The target was a bacterial putative pre-16S rRNA nuclease. Its site was largely helical, bordered by a short strand and several loops, and mixed nonpolar side chains with polar and charged ones.

Target sequence: MRIMSLDYGDKRIGVAVSDEQGSIAGPLTVIQRESMKKDLQRINELVETYGVARLVVGLPLNMDGSRGETAAKVEKFVNRLKGRVKVPVVYWDERLTSKIAANTLREANARKTRETGTLDKMAAVIILQSYLDQHD

The starting binder was an antibody Fv: VH: QVQLVQSGAEVKKPGSSVKVSCKASGYSLYHLFLEWVRQAPGQGLEWMGIIIAMFDIIDYNQRFKGRVTITADESTSTAYMELSSLRSEDTAVYYCARMSFSKAGALDLWGQGTLVTVSS VL: DIVMTQTPLSLSVTPGQPASISCRSSQSLLYEGYINVLHWYLQKPGQSPQLLIYEASNRASGVPDRFSGSGSGTDFTLKISRVEAEDVGVYYCMQIWGVLTTFGQGTKLEIK

Numbering ran sequentially along each chain, with binder residues marked VH or VL. Every structure and outcome here came from a model's prediction of the interface, not from an experiment. Each mutant was built on and compared with the best design up to that point, called the parent sequence.

## Mutant 1: VH 31 and 101

VH His31 was changed to Phe and VH Phe101 to Asn. The histidine had rested on target Ile24 and hydrogen-bonded to the Ala25 backbone, while the phenylalanine had lain against target Ala101 and Ile126.

Predicted affinity decreased sharply, and no reliable complex formed in the model. A small polar amide was probably a poor replacement for a ring on that nonpolar patch, although the two substitutions were not separated.

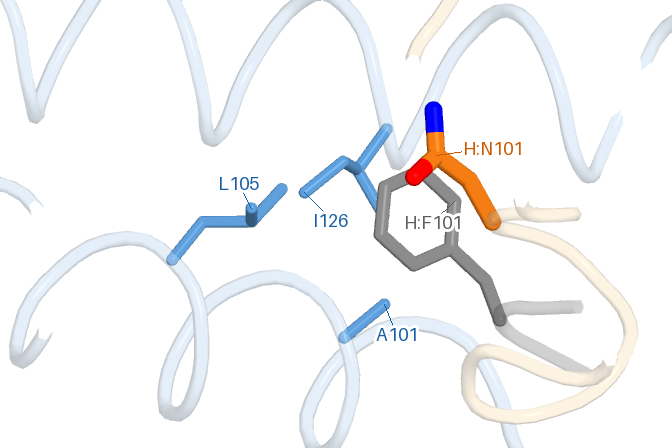
VH Phe101 to Asn near target Ala101, Leu105 and Ile126, with the old side chain gray, the new one orange and target residues blue. Here and below, any dashes link polar atoms that lie close in one sampled model; the text follows the consensus of the predictions, so the two can differ.

## Mutant 2: VH 57 and 58, VL 100

The substitutions were VH Ile57 to Val, VH Ile58 to Thr and VL Leu100 to Pro. VH Ile57 had contacted target Met122, VH Ile58 had grazed target Lys112, and VL Leu100 had no consistent partner.

This mutant was more likely to bind, by the model, and became the parent sequence. VH Thr58 brushed target Ala108 and Asn109, while the new valine and proline made no lasting contact. VL Tyr34 gained target Arg95, but VH Phe33 lost target Leu105 and VL Val99 lost target Ala108. These contacts did not explain the improvement.

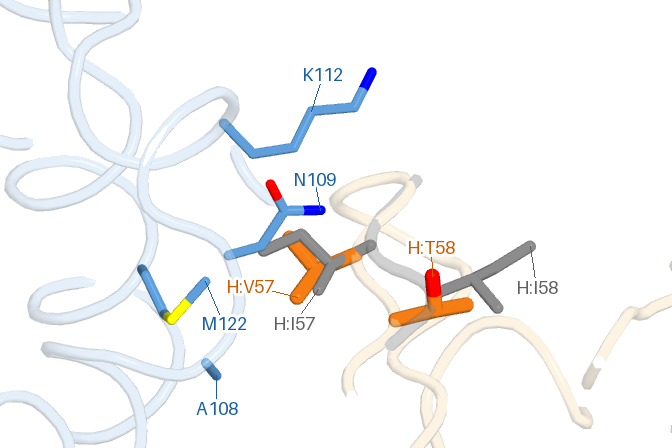
VH Ile57 to Val and Ile58 to Thr, with target Ala108, Asn109, Lys112 and Met122.

## Mutant 3: VH 31 and 58, VL 99

This mutant combined VH His31 to Trp, VH Thr58 to Asp and VL Val99 to Gln. The histidine had engaged target Ile24 and Ala25, the threonine had skimmed target Ala108 and Asn109, and the valine had no stable contact.

By the model, it was far less likely to bind, and its placement was uncertain. Tryptophan may have been too bulky beside the target strand, but either other substitution could have contributed.

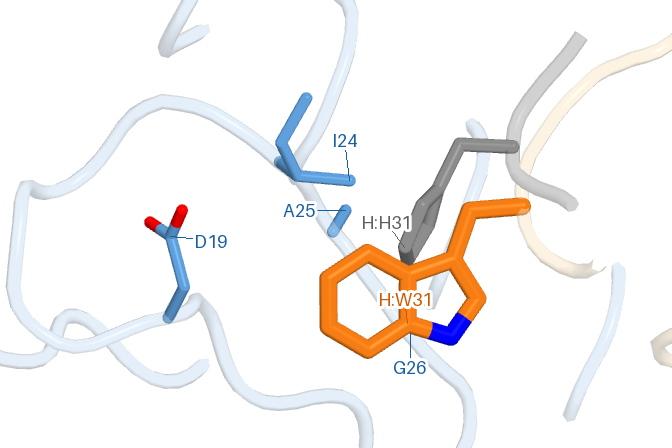
VH His31 to Trp beside target Asp19, Ile24, Ala25 and Gly26.

## Mutant 4: VH 31, 57 and 101

VH His31 went to Phe, VH Val57 back to Ile and VH Phe101 to His. In the parent sequence, the histidine met target Ile24 and Ala25, the valine had no regular partner, and the phenylalanine lay on target Ile126.

A large decrease in predicted affinity followed, with no dependable pose. As in mutant 1, a more polar residue at VH 101 plausibly suited target Ile126 poorly, though both mutants also carried VH Phe31.

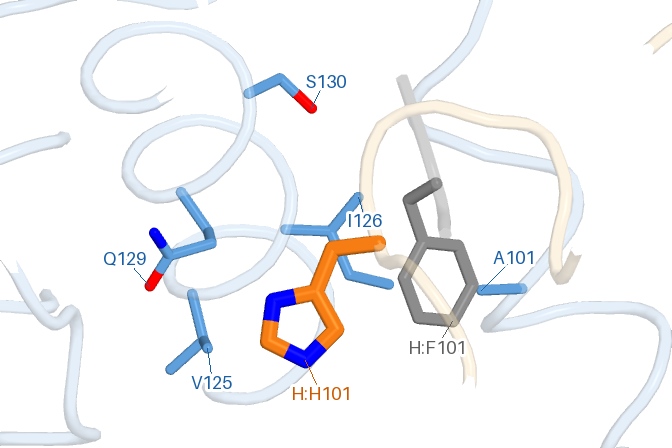
VH Phe101 to His among target Ala101, Val125, Ile126, Gln129 and Ser130.

## Mutant 5: VH 56 and 102, VL 31

VH Asp56 to Ser and VH Ser102 to Gly accompanied VL Tyr31 to Arg. The aspartate had no persistent contact, and the serine had grazed target Ser130. The tyrosine had leaned on target Lys99 and hydrogen-bonded to its backbone.

Predicted affinity decreased. VH Ser56 stayed unengaged, and the VH Gly102 backbone hydrogen-bonded to target Asp133. VL Arg31 still lay against target Lys99 but lacked the hydrogen bond; that loss and the pairing of positive charges may have been costly.

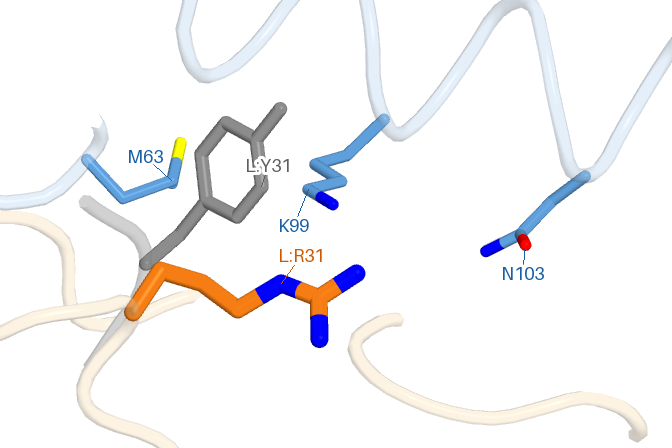
VL Tyr31 to Arg near target Met63, Lys99 and Asn103, with the old binder overlaid on the new pose.

## Mutant 6: VH 27, VL 96

VH Tyr27 was changed to Phe and VL Ile96 to Val. The tyrosine had touched target Ile24 and hydrogen-bonded to Gln129, whereas the isoleucine had no consistent partner.

The model rated this mutant less likely to bind. VH Phe27 held neither of the tyrosine's contacts. VL Val96 brushed target Ile100, VL Val37 settled against the same residue, and VL Tyr34 reached target Leu96. Losing the hydroxyl, which may have tethered the ring, probably outweighed those gains.

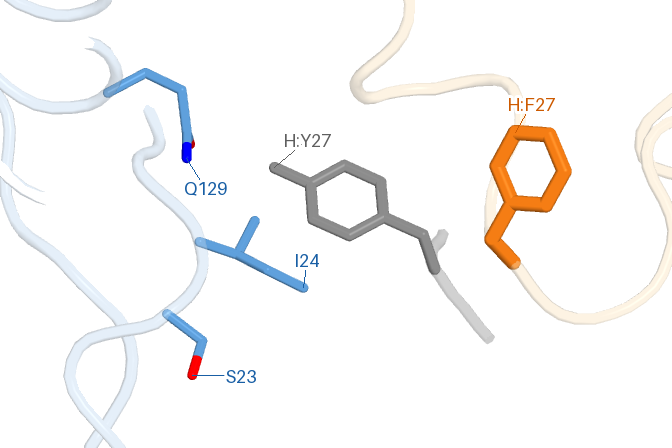
VH Tyr27 to Phe with target Ser23, Ile24 and Gln129.

## Mutant 7: VH 31 and 58

The substitutions were VH His31 to Leu, at the contact with target Ile24 and Ala25, and VH Thr58 to Ser, at the light contact with target Ala108 and Asn109.

The pair decreased predicted affinity. The VH Ser58 backbone hydrogen-bonded to target Asn109, which VH Val57 now also touched. VH Leu31 kept target Ile24 but not the bond to Ala25, so leucine may have surrendered a polar interaction without adding enough packing.

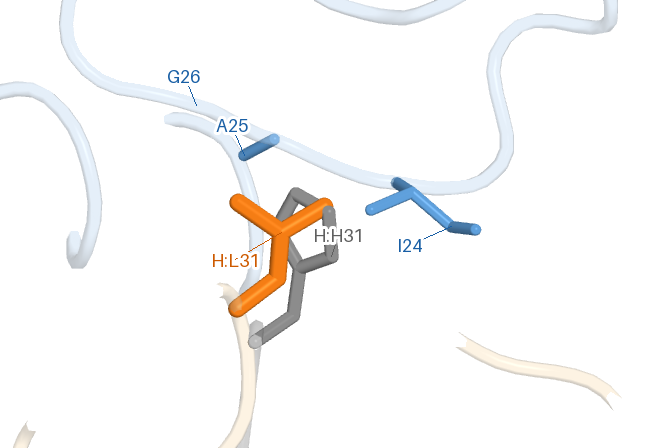
VH His31 to Leu beside target Ile24, Ala25 and Gly26.

## Mutant 8: VH 29 and 31

VH Leu29 to Val was paired with VH His31 to Phe. The leucine had no stable target contact, and the histidine still sat on target Ile24, bonded to the Ala25 backbone.

Predicted affinity increased, and both substitutions entered the parent sequence. VH Val29 remained unengaged, while VH Phe31 covered target Ile24 and Gly26. VL Tyr34 lost target Arg95. A flat ring over glycine, which leaves its backbone exposed, plausibly repaid the missing hydrogen bond, though the valine may have helped indirectly. The result also pointed toward VH 101 as the trouble in mutants 1 and 4.

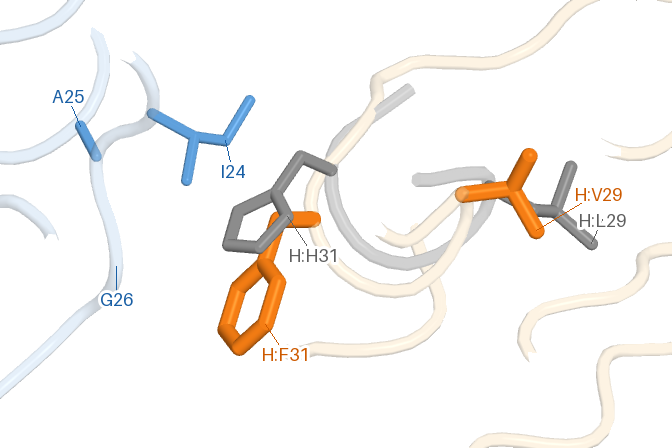
VH His31 to Phe and Leu29 to Val, with target Ile24, Ala25 and Gly26.

## Mutant 9: VH 55 and 102, VL 34

This mutant carried VH Phe55 to Arg, VH Ser102 to Asp and VL Tyr34 to Phe. VH Phe55 had nestled among target Pro27, Thr118, Lys121, Met122 and Val125. The serine had met target Gln134, and the tyrosine target Met63 and Asp64.

Binding became much less likely, by the model, which could not place the Fv reliably. Putting arginine into a largely nonpolar pocket beside a lysine was a likely cause, though it was not tested alone.

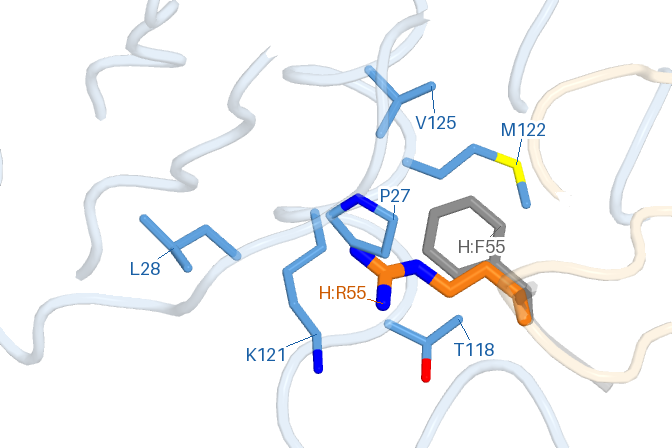
VH Phe55 to Arg, overlaid on the parent pose, with target Pro27, Leu28, Thr118, Lys121, Met122 and Val125.

## Mutant 10: VH 55 and 56

VH Phe55 went to Leu and VH Asp56 to Tyr. The ring had occupied the pocket around target Met122 and Val125, and the aspartate by now formed a salt bridge with target Lys112.

Predicted affinity decreased steeply, leaving no trustworthy contacts to read. Leucine may have underfilled the pocket, and neutral tyrosine could not replace the charge pair.

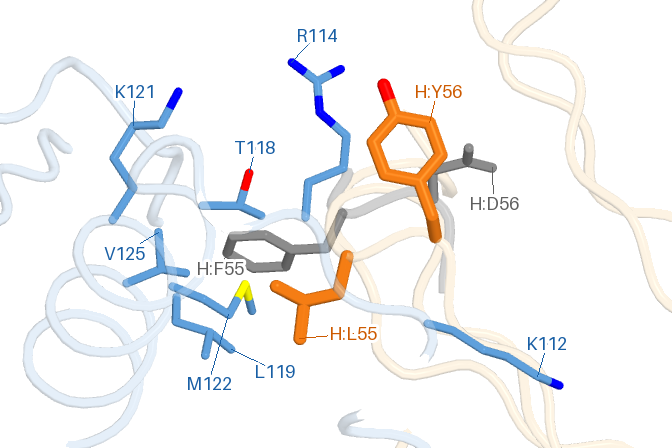
VH Phe55 to Leu and Asp56 to Tyr near target Lys112, Thr118, Lys121, Met122 and Val125.

## Mutant 11: VH 101, VL 34 and 97

The substitutions were VH Phe101 to Leu, VL Tyr34 to Lys and VL Trp97 to Ile. The phenylalanine had contacted target Ile100, Ile126 and Gln129, and the tyrosine target Met63 and Asp64. The tryptophan had lain along target Lys99, with backbone hydrogen bonds to Lys99 and Asn103.

This mutant was less likely to bind, by the model, and its pose shifted. VH Leu101 kept target Ile126 and Gln129 and added a backbone hydrogen bond to Ser130. VL Lys34 retained only target Met63, VL Ile97 merely grazed target Ile100, and VL Ile35 lost target Leu96. Removing these rings together probably loosened the fit.

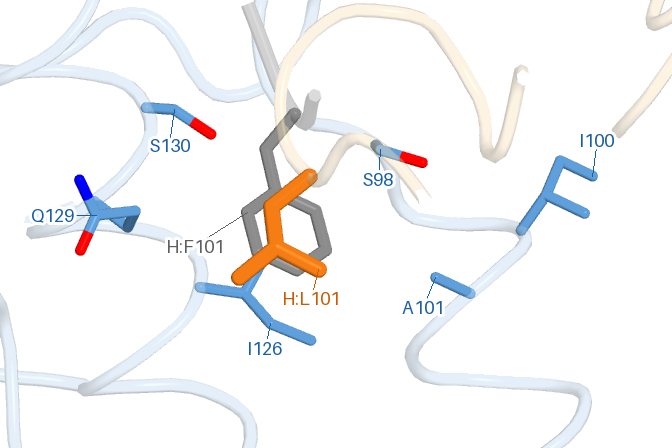
VH Phe101 to Leu among target Ile100, Ala101, Ile126, Gln129 and Ser130.

## Mutant 12: VH 55, VL 97

VH Phe55 to Leu was combined with VL Trp97 to Ser. The phenylalanine had filled the pocket by target Met122, and the tryptophan had engaged target Lys99 and Asn103.

The decrease in predicted affinity was large, and no convincing complex emerged. Both mutants with VH Leu55 had now fared badly, suggesting that nonpolar character alone was insufficient there, although each also altered another contact.

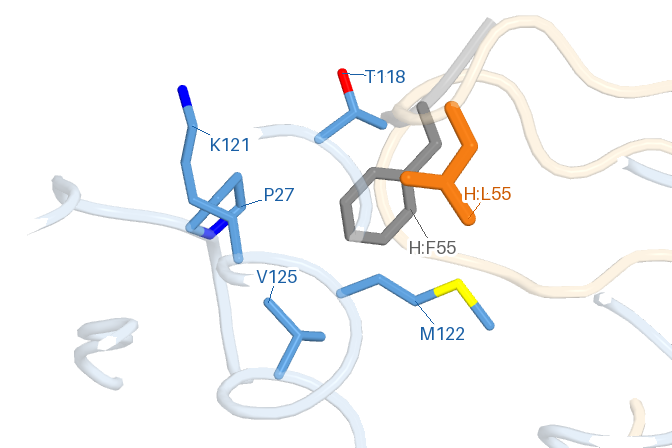
VH Phe55 to Leu with target Pro27, Thr118, Lys121, Met122 and Val125.

## Mutant 13: VH 55, VL 31

VH Phe55, in the same pocket, was changed to Tyr. VL Tyr31, which had rested against target Met63, Leu96 and Lys99, was changed to Trp.

The model judged the mutant far less likely to bind and gave no dependable pose. Both positions stayed aromatic, so a buried hydroxyl at VH 55 or excess bulk at VL 31 may have been responsible.

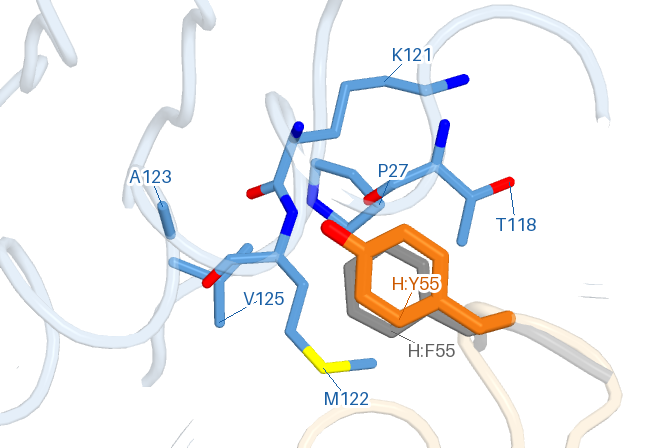
VH Phe55 to Tyr, overlaid on the parent pose, with target Pro27, Thr118, Lys121, Met122 and Val125.

## Mutant 14: VH 54 and 102, VL 98

VH Met54 went to His, VH Ser102 to Gln and VL Gly98 to Gln. The methionine had lain across target Pro27 and Val125, the serine had met target Gln134, and the glycine had skimmed target Asn103 and Arg106.

Predicted affinity decreased greatly, and the binding mode was unresolved. A polar ring may have fitted the nonpolar patch less well than flexible methionine, and either glutamine could have crowded the interface.

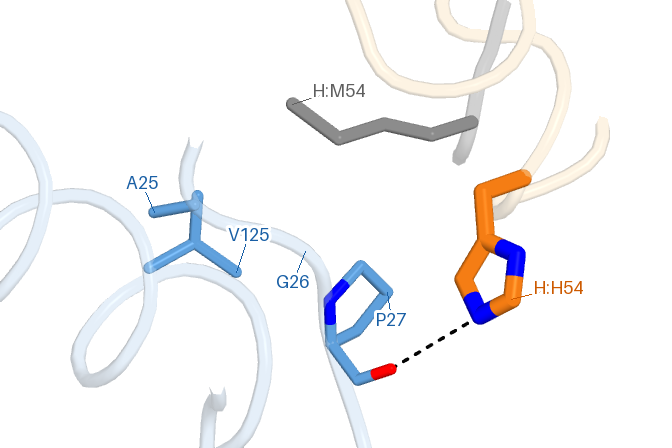
VH Met54 to His beside target Ala25, Gly26, Pro27 and Val125.

## Mutant 15: VH 100, VL 32

The substitutions were VH Ser100 to Phe and VL Glu32 to Gly. The serine had only brushed target Asp133, while the glutamate had sat against target Met63.

Predicted affinity increased, and the mutant became the parent sequence. VH Phe100 pressed against target Asp133, which also gained a salt bridge from VH Arg98. VL Gly32 scarcely reached target Met63. The added packing and charge pair may have helped, as may removing an acid from beside methionine.

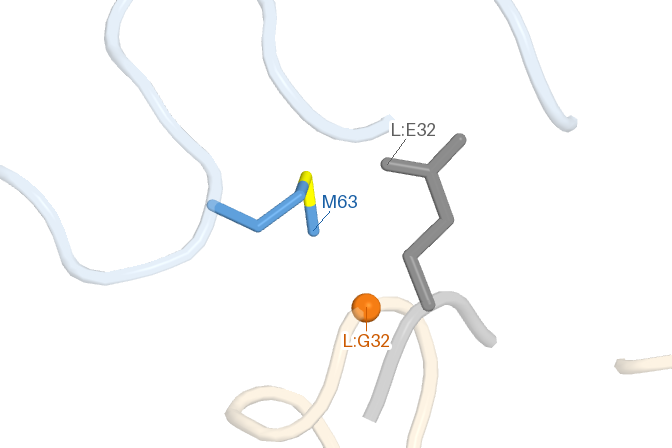
VL Glu32 to Gly next to target Met63.

## The resulting design

Mutant 15 was the best design and was far more likely to bind than the start, by the model. It carried VH Leu29 to Val, His31 to Phe, Ile57 to Val, Ile58 to Thr and Ser100 to Phe, together with VL Glu32 to Gly and Leu100 to Pro.

Final sequence: VH: QVQLVQSGAEVKKPGSSVKVSCKASGYSVYFLFLEWVRQAPGQGLEWMGIIIAMFDVTDYNQRFKGRVTITADESTSTAYMELSSLRSEDTAVYYCARMFFSKAGALDLWGQGTLVTVSS VL: DIVMTQTPLSLSVTPGQPASISCRSSQSLLYGGYINVLHWYLQKPGQSPQLLIYEASNRASGVPDRFSGSGSGTDFTLKISRVEAEDVGVYYCMQIWGVPTTFGQGTKLEIK

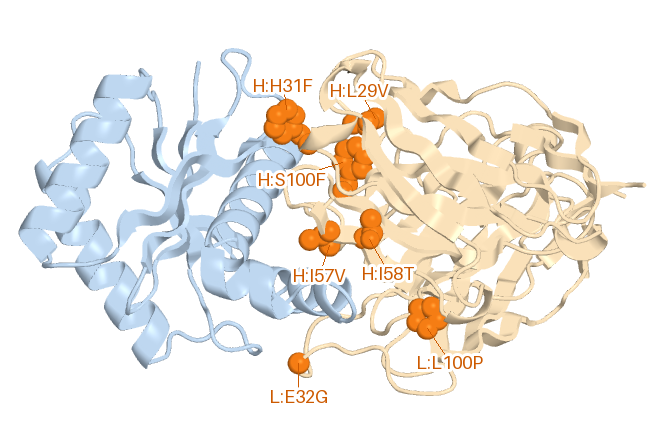
The final complex, with the target pale blue, the binder pale orange and side chains differing from the start as orange spheres.

## What the predictions favored

The confidently modelled final interface centered on nonpolar VH side chains: Phe55 in the pocket between target Pro27, Thr118, Lys121, Met122 and Val125, Met54 on target Val125, and Phe101 against target Ile100 and Ile126. At VH 31, phenylalanine over target Ile24 and Gly26 was favored alongside VH Val29, whereas mutants with leucine or tryptophan there fell behind.

Around that core, the predictions favored keeping VH Tyr27 by target Ile24, and the aromatic VL Tyr31, Tyr34 and Trp97 across the surface around target Met63 and Lys99. Complementary charges completed the site, pairing VH Asp56 with target Lys112 and VH Arg98 with target Asp133, where VH Phe100 also lay.

The predictions disfavored polar replacements at VH 54 and 101, every replacement tried at VH 55, a positive charge beside target Lys99, and removing several interface rings at once. Because every mutant combined substitutions, these preferences remained inferences, best supported where the same position changed repeatedly.